# Reading a nanobody interface on marsupial langerin, edit by edit

The target is C-type lectin domain family 4 member K (langerin), from a marsupial. Langerin is a carbohydrate-binding receptor best known from Langerhans cells of the skin. The binder is a nanobody, a single antibody domain that reaches its target mostly through three loops, CDR1 to CDR3.

Target sequence: MAPQTERDLQGKNDQLERAKVSNTALQLQNQILIQRISERDIVHGENLYYFSCGKRSWEAAEQFCVSRGSHLTSVTSVEEQNFLYKKANGTYYWIGLSNQNDSGWQWTDGTPYNEAKSKEFWAIGKPSSDNDNNCVHFWANTQKSWNNFLCIFSSQFICKWSCESSGMCRNI

Starting binder sequence: QVQLVESGGGLVQAGGSLRLSCAASGFTFNDLNYAWYRQAPGKEREWVAAIADFGGTTKYADSVKGRFTISRDNAKNTVYLQMNSLKPEDTAVYYCYVFSDGEYWGQGTQVTVSA

Co-folded model of the target and the binder:
């Protein structure tokens, strides 16, 4: 094998080894960040909430919550709504409400959707009739803060656990 | 400062084609969600097409599916709308839209399709 060919191969091997080391470091950094996010979970009432720093599509956000033993948050009372929208503070967060197929609005955690109570949470003029605006996020720093939107767009998101089912609130 | 500048509008006969462009500046492009909206005279603005950030998933309104294609060029921070088989009912002002840490709108470009 010619000397120049050996140098080229060694150069590519060195590049591969550096890439492997960098990938390992990124994976470790990701694990550390995931642990820090879990340490910032918020207890309120009988629930634990996670407000993400990262952005995901609505479906990917639900999958993230499910992988952690939860769902995107439901909203079942005025008190819960007030806590959540104030904590969201005008930043866009996916919640667990979607309009799949012909079923109407549904919570991913199985909570029954209550249209009468939810009227006070939809932003003025919402839900809009725009095609494919089938997922809901917090949109404004006010009680009337729900906006239906394109599910493929990335946004921050809120996961919710029941304290009784999770066992996590006893340490807080 | 965030800016969205649309171009490529104009007058075209039914059955023709146009390509709209929207140049985005003041953003980190790889985190942007893009959409096109349109508004015909006397009507409410309607969504036309969208392309998500990460992964580039696309979606189209039923009225344009199969005729319009949304795409982007990350190197140029530009989103495009290729409009084929244009109909008079496609006549509208077309707006570029970005969703990221907020909602951002362009000033619009006129598309007119004559019979």
């Amino acid at each position: 094998m010619a000397p120049q060919t050996e140098r080229d191969l060694q150069g590519k091997n060195d590049q591969l080894e550096r890439a492997k080391v960098s990938n390992t470091a990124l994976q470790l950094q990701n694990q550390i960040l995931i642990q820090r996010i879990s340490e910032r979970d918020i207890v309120h009432g009988e629930n634990l909430y996670y407000f993400s720093c990262g952005k995901r599509s609505w479906e990917a956000a639900e999958q993230f919550c499910v992988s952690r033993g939860s769902h995107l948050t439901s909203v079942t009372s005025v008190e819960e709504q007030n806590f959540l929208y104030k904590k969201a503070n005008g930043t866009y967060y996916w919640i667990g409400l979607s309009n799949q197929n012909d079923s109407g609005w549904q919570w991913t955690d199985g909570t029954p959707y209550n249209e009468a109570k939810s009227k006070e949470f939809w932003a003025i003029g919402k839900p809009s009739s725009d095609n494919d605006n089938n997922c809901v996020h917090f949109w404004a720093n006010t009680q009337k803060s729900w906006n239906n939107f394109l599910c493929i767009f990335s946004s921050q998101f809120i996961c919710k656990w029941s304290c009784e089912s999770s066992g996590m609130c006893r340490n807080i | 400062q965030v800016q969205l500048v649309e171009s490529g509008g104009g007058l075209v006969q039914a059955g023709g084609s146009l390509r709209l462009s929207c140049a985005a500046s003041g953003f980190t492009f790889n985190d942007l969600n893009y959409a096109w909206y349109r508004q015909a005279p006397g009507k409410e603005r309607e969504w036309v097409a969208a392309i998500a950030d990460f992964g580039g998933t696309t979606k189209y309104a039923d009225s344009v599916k199969g005729r319009f294609t949304i795409s982007r060029d990350n190197a140029k921070n530009t989103v495009y709308l290729q409009m084929n088989s244009l109909k008079p009912e496609d006549t509208a002002v077309y707006y570029c839209y970005v969703f990221s840490d907020g909602e951002y709108w362009g000033q619009g470009t006129q598309v007119t399709v004559s019979a």

Residues are numbered sequentially along each chain as shown. The structures are computed models, and every change in binding is a prediction, not a measurement.

The target site mixes three kinds of surface. Target residues F149, I152 and F153 form a greasy patch, with Y92 and H137 close by. K55 brings positive charge and D132 negative charge. S154 offers hydrogen bonds.

In the starting binder, Y97 and F99 of CDR3 cover the greasy patch. N33 (CDR1) and D53 (CDR2) bond to S154, K59 (CDR2) pairs with D132, and E103 (CDR3) bonds to W139. Each design below edits the best binder so far, called the template. Try to answer each question before reading on.

## Y97M/F99A

Is the effect of Y97M/F99A, two CDR3 edits, on affinity positive, negative, or null?

Prediction: Negative, and by a large margin. The template stays as it was.

Y97 rests against target F149 and F153, but M97 reaches only F149. F99 touches Y92, H137, F149 and F153, and A99 keeps just the two phenylalanines. The likely reason is lost aromatic surface, though the pair cannot be split.

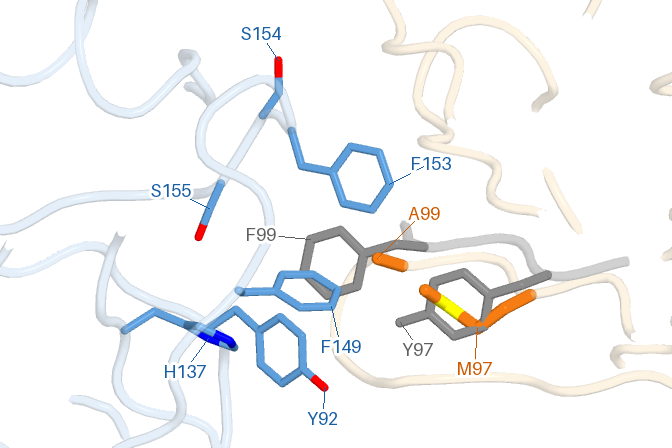
Y97M/F99A near target residues Y92, H137, F149 and F153, with the old side chains in gray, the new ones in orange and the target in blue. Throughout, dashed lines are the polar contacts of just the one model drawn; some don't hold up in repeat predictions, and the text doesn't count them.

## D101Y

Does D101Y, in CDR3, leave the binding affinity of the binder intact?

Prediction: No, affinity increases. Y101 joins the template.

D101 makes only slight contact with target K55 and Y92, whereas Y101 lies against K55. Nearby, D31 (CDR1) gains a salt bridge and a backbone hydrogen bond to K55, and N33 gains a second bond to S154. S100 loses its backbone bond to K55. Tyrosine's larger surface probably covers the lysine better.

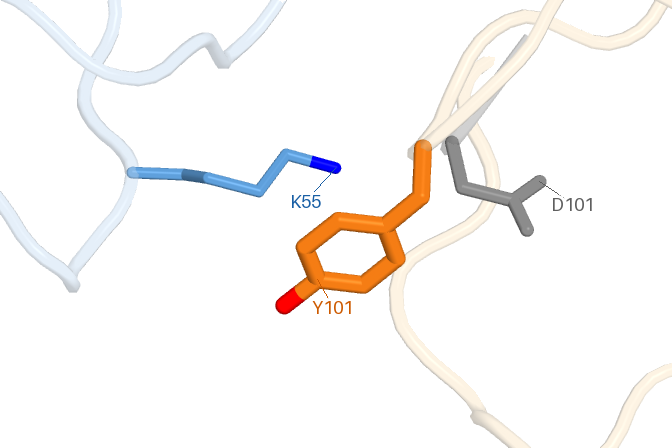
D101Y beside target residue K55.

## Y34M/G56N/T57V

Should we worry that Y34M/G56N/T57V, one edit in CDR1 and two in CDR2, might wreck binding?

Prediction: Yes, binding is expected to worsen, though not drastically. The template is kept.

The edited positions show little change. Residue 34 still only grazes target F153, residue 56 has no steady contact before or after, and V57 sits on I152 just as T57 did. The visible loss is elsewhere, in both of D31's bonds to K55. Whether that causes the drop is unclear.

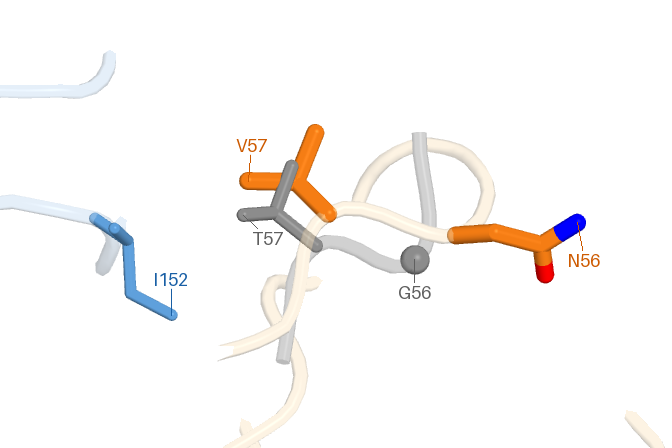
G56N and T57V near target residue I152.

## N33Q

Is binding to the target enhanced by the N33Q variant, a CDR1 edit?

Prediction: No, it is essentially unaltered. The template keeps N33.

N33 touches target F153 and bonds to S154 through both that residue's backbone and its side chain. Q33 keeps F153 and the bond to the S154 backbone, but loses the other. D31's backbone bond and S100's bond to K55 also disappear, while K59 gains contact with I152. Glutamine carries the same amide group, which may be why little changes.

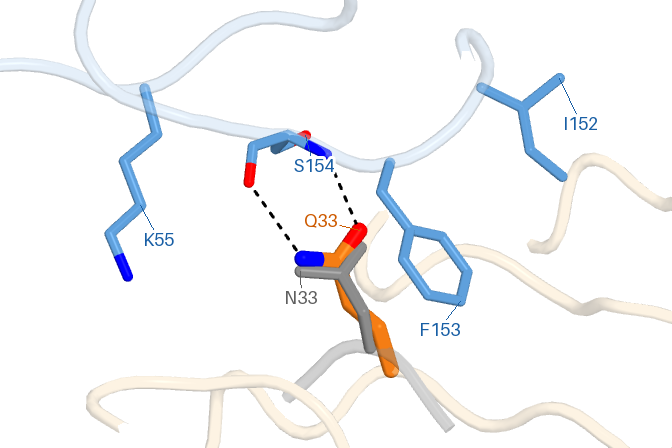
N33Q near target residues K55, I152, F153 and S154.

## D31N/Y101D

Is the effect of D31N/Y101D, in CDR1 and CDR3, on affinity positive, negative, or null?

Prediction: Negative, a plain loss. Neither edit is carried forward.

D31 holds target K55 through a salt bridge and a backbone bond, and N31 has no steady contact. D101 returns to grazing K55 and Y92. S100 regains its backbone bond to K55, but N33 loses both bonds to S154. Undoing D101Y should cost affinity by itself, so the share due to D31N, which removes a negative charge, is unknown.

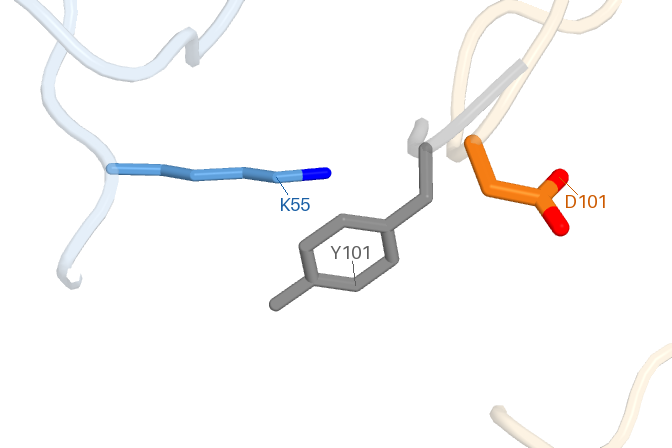
Y101D beside target residue K55.

## N33I

Does N33I, in CDR1, leave the binding affinity of the binder intact?

Prediction: No, affinity drops sharply. N33 stays.

N33 touches target F153 and makes two hydrogen bonds to S154. For I33 the model gives no pose reliable enough to read contacts from. The likely problem is polarity: isoleucine's side chain cannot hydrogen bond, while asparagine and glutamine both can.

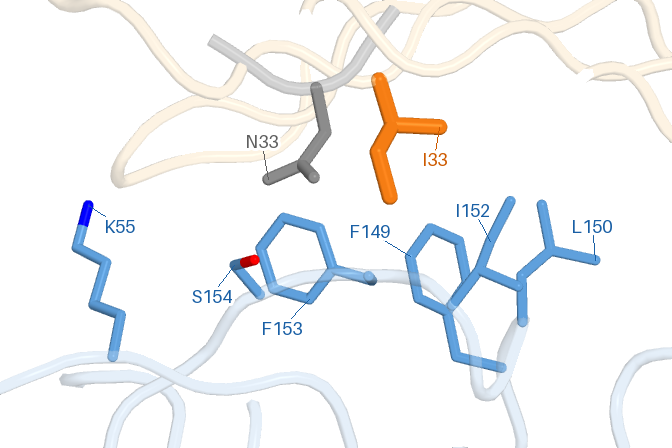
N33I near target residues F149, I152, F153 and S154.

## A50E/Y101D

Should we worry that A50E/Y101D, in CDR2 and CDR3, might wreck binding?

Prediction: Yes, binding is expected to worsen greatly. The template is unchanged.

A50 is a small side chain against target F153, and Y101 covers K55. The variant's pose is too uncertain to give new contacts. A bulky, charged glutamate beside a phenylalanine is a plausible culprit, but Y101D also gives up a favorable residue, so the blame is shared.

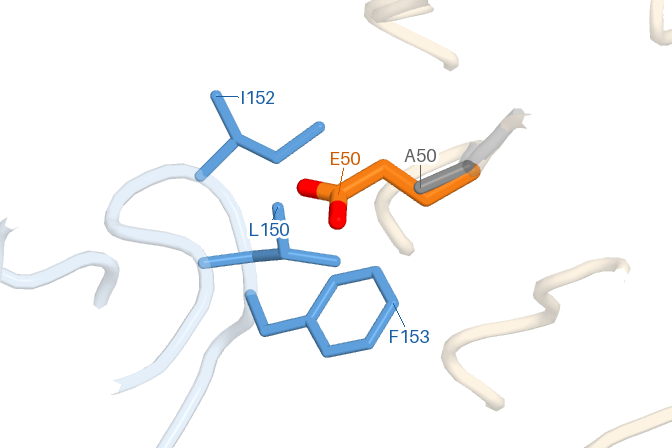
A50E near target residues L150, I152 and F153, with the variant laid onto the earlier design's pose.

## N33F/F99M/G102V

Is binding to the target enhanced by the N33F/F99M/G102V variant, with one edit in CDR1 and two in CDR3?

Prediction: No, it is greatly diminished. All three edits are dropped.

Before the change, N33 bonds to target S154, F99 spans Y92, H137, F149, F153 and S155, and G102 makes only slight contact with Y92. No trustworthy pose shows what replaces these. Phenylalanine at 33 cannot supply the lost side-chain hydrogen bonds, which may contribute, but no single edit is isolated.

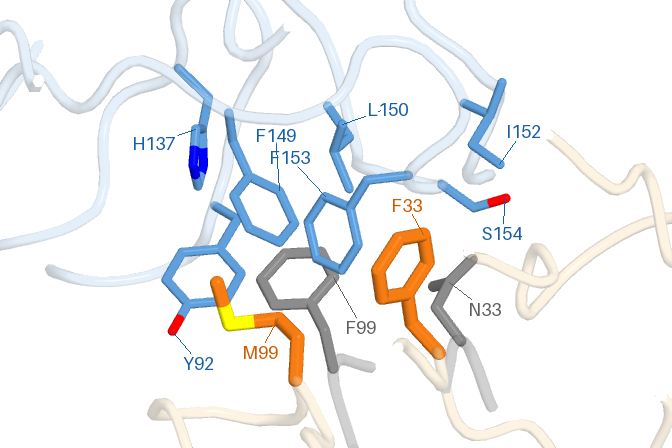
N33F and F99M near target residues Y92, H137, F149, F153 and S154.

## Y97W

Is the effect of Y97W, in CDR3, on affinity positive, negative, or null?

Prediction: Negative, and strongly so. Y97 stays.

W97 still touches target F149 and F153, as Y97 does. Its neighbor F99, however, loses H137 and F153. There are gains too: K59 meets L150, and Y101 reaches Q156 and bonds to the backbone of C53. Tryptophan's extra bulk may crowd F99, though the contacts only partly explain so large a drop.

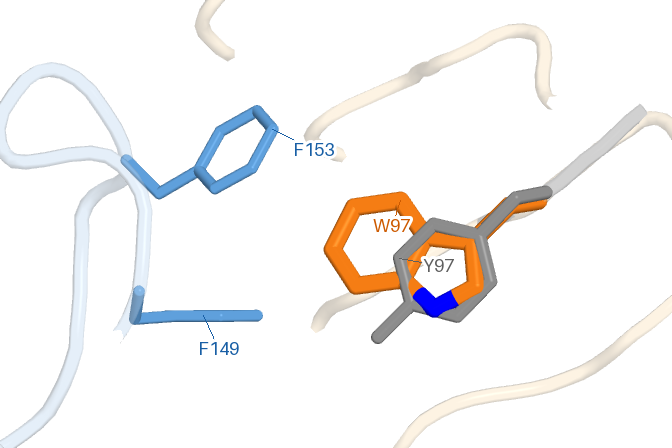
Y97W near target residues F149 and F153.

## D53S/F99K

Does D53S/F99K, in CDR2 and CDR3, leave the binding affinity of the binder intact?

Prediction: No, affinity drops steeply. The template stands.

D53 bonds to target S154, and F99 fills the aromatic patch. In the variant the whole binder is modelled in a different place, where S53 grazes D41 and K99 grazes R68, G69 and S165. A charged lysine is a poor match for a greasy patch, which may help explain the shift, but D53S could also contribute.

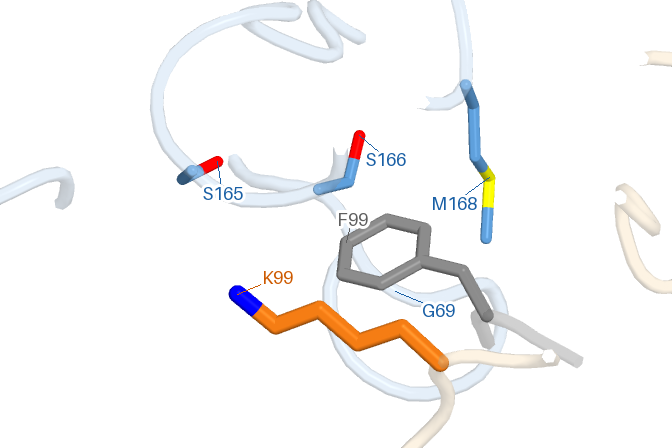
F99K near target residues G69 and S165, with the old binder laid onto the new pose.

## F54Y/K59R/S100N

Should we worry that F54Y/K59R/S100N, two edits in CDR2 and one in CDR3, might wreck binding?

Prediction: No, the trio should enhance it. All three edits join the template.

K59 touches and salt-bridges target D132. R59 touches D132 and I152, without a clear salt bridge. N100 keeps S100's bond to K55, and Y54 now grazes S154. Nearby, W47 and the backbone of Y60 reach N131, and A50 reaches L150. D31 loses both bonds to K55, the same loss seen with Y34M/G56N/T57V, so that loss alone does not decide the result. Arginine's longer side chain may help, but the credit belongs to the trio.

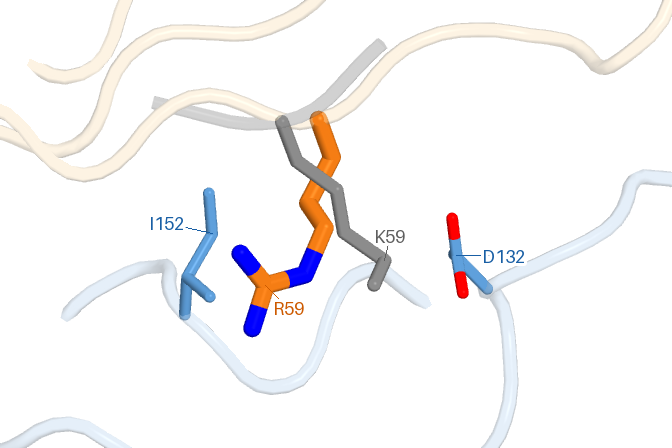
K59R near target residues D132 and I152.

## R59K/F99W/Y101D

Is binding to the target enhanced by the R59K/F99W/Y101D variant, with one edit in CDR2 and two in CDR3?

Prediction: No, it is greatly diminished. The template keeps R59, F99 and Y101.

K59 regains its salt bridge with target D132 but loses I152. W99 keeps every F99 contact except S155. D101 forms a salt bridge with K55, but gives up Y101's contact with Q156 and bond to the C53 backbone. N33 also loses its bond to S154. Two new salt bridges evidently do not compensate in the model, perhaps because contact surface is lost.

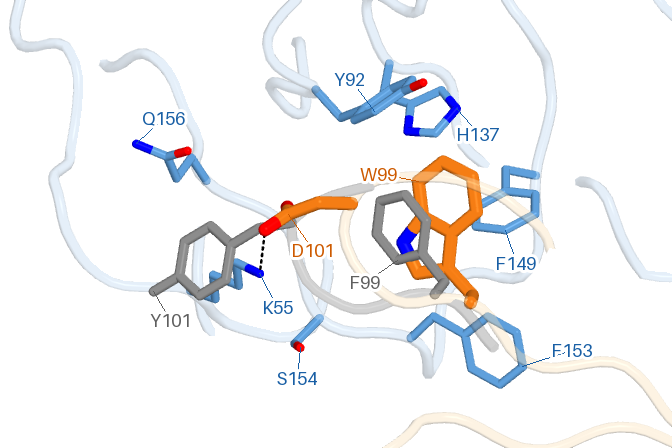
F99W and Y101D near target residues K55, Y92, H137, F149, F153 and Q156.

## Y34R/T57I

Is the effect of Y34R/T57I, in CDR1 and CDR2, on affinity positive, negative, or null?

Prediction: Positive, a plain gain. Both edits join the template.

In this template T57 only brushes target I152, while I57 sits firmly against it. R34 grazes F153, just as Y34 did. Matching a greasy side chain to a greasy residue is the likelier source of the gain, but R34's part is not isolated.

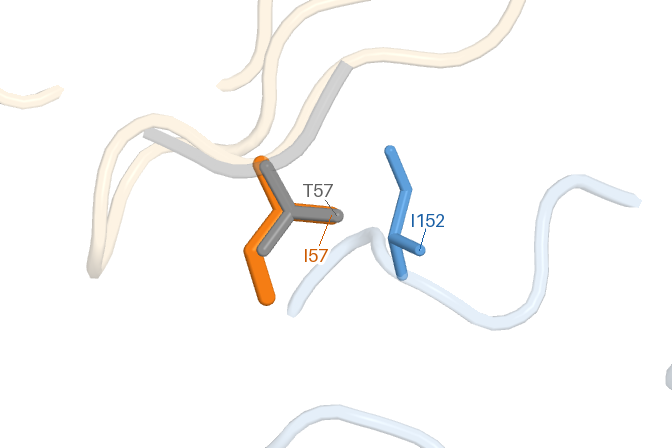
T57I near target residue I152.

## A52W

Does A52W, in CDR2, leave the binding affinity of the binder intact?

Prediction: No, affinity drops severely. A52 stays.

A52 is a small contact on target I152. The model cannot place W52 with confidence, so its contacts are unknown. The simplest inference is size: tryptophan is far larger than alanine and may not fit in this close-packed spot.

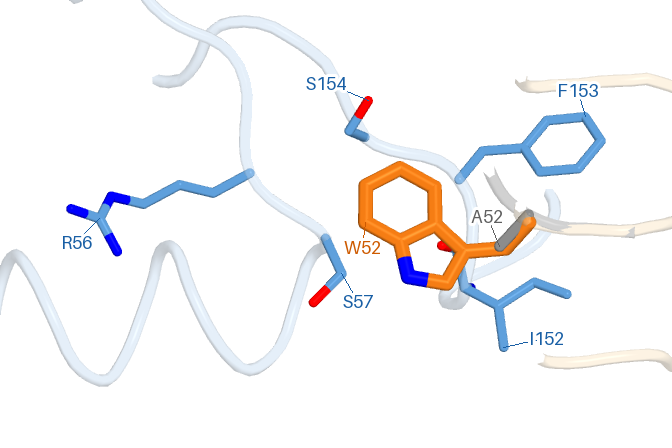
A52W near target residues I152, F153 and S154, with the variant laid onto the earlier design's pose.

## N33S/D53L/Y101E

Should we worry that N33S/D53L/Y101E, with one edit in each CDR, might wreck binding?

Prediction: Yes, binding is expected to worsen greatly. None of the edits is kept.

Three anchors change at once. N33 bonds to the backbone of target S154. D53 now salt-bridges K55 as well as bonding to S154. Y101 touches K55 and Q156 and bonds to the C53 backbone. No dependable pose shows the replacements. Leucine can form neither of D53's polar contacts, one plausible reason among several.

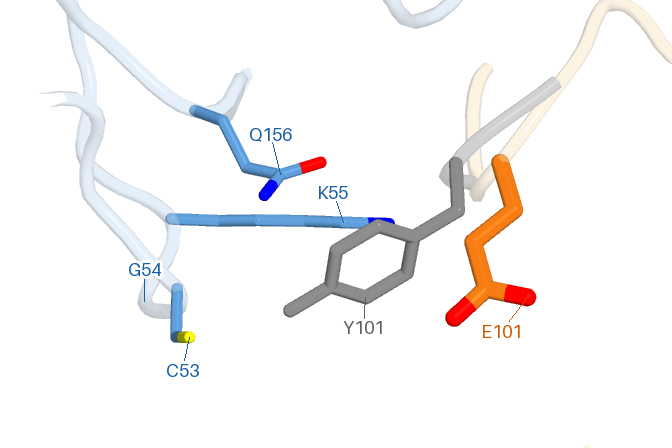
Y101E near target residues C53, K55 and Q156.

## A50Q/N100D/E103K

Is binding to the target enhanced by the A50Q/N100D/E103K variant, with one edit in CDR2 and two in CDR3?

Prediction: No, it is greatly diminished. The template is unchanged.

A50 touches target L150 and F153, N100 bonds to K55, and E103 touches Y92 and W139 and bonds to W139. The new contacts cannot be read reliably. E103K reverses a charge at an anchoring position, which may hurt, but the three effects cannot be separated.

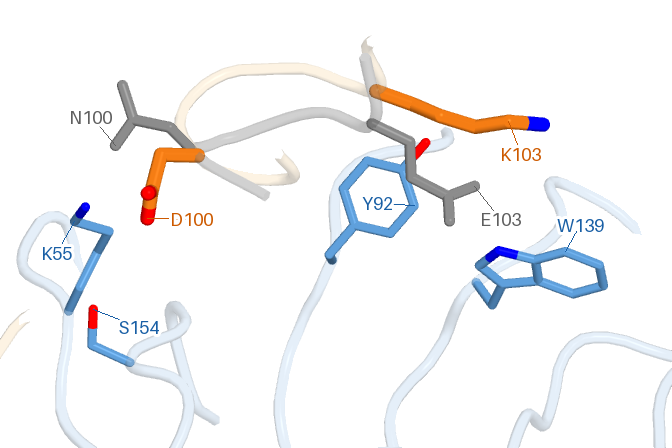
N100D and E103K near target residues K55, Y92 and W139, with the variant laid onto the earlier design's pose.

## The best design

The best design overall is the template after Y34R/T57I. It carries D101Y, F54Y, K59R, S100N, Y34R and T57I, and its predicted binding is far better than the starting binder's.

Final binder sequence: QVQLVESGGGLVQAGGSLRLSCAASGFTFNDLNRAWYRQAPGKEREWVAAIADYGGITRYADSVKGRFTISRDNAKNTVYLQMNSLKPEDTAVYYCYVFNYGEYWGQGTQVTVSA

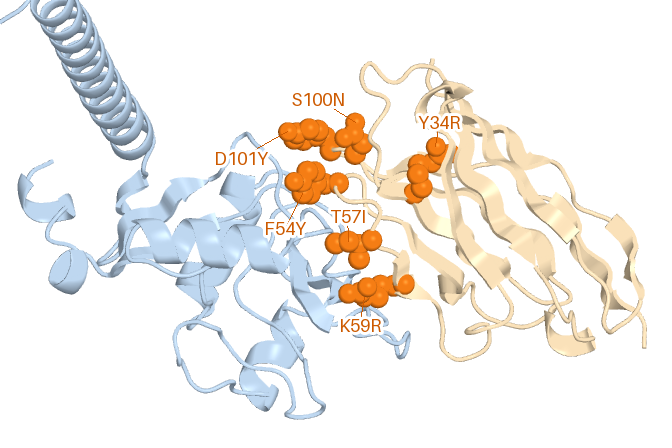
The whole final complex, with the target in pale blue, the binder in pale orange and the side chains that differ from the start as orange spheres.

## What this target wants from a binder

The predictions favor an aromatic core in CDR3. Keep Y97 and F99 against target F149 and its neighbors. Y97W fails alone; at 99, alanine, methionine, lysine and tryptophan all fail, though always alongside other edits. Y101 suits K55 better than aspartate does, and glutamate appears only in a failed trio.

Around S154, position 33 needs a side chain that can hydrogen bond. Asparagine and glutamine serve about equally, isoleucine fails alone, and serine and phenylalanine fail in company. D53 is worth keeping for S154 and K55, though its replacements were never tested alone.

In CDR2, keep positions 50 and 52 small. A52W fails alone, while A50E and A50Q fail in combinations. Isoleucine at 57 suits I152, and arginine at 59 suits D132 and I152, but both arrived with other edits.

At the edge of CDR3, N100 keeps a bond to K55 and E103 holds W139; their replacements failed only as part of a trio.

Avoid bulk where alanine fits closely, charge against the greasy patch, and trading contact surface for a lone salt bridge.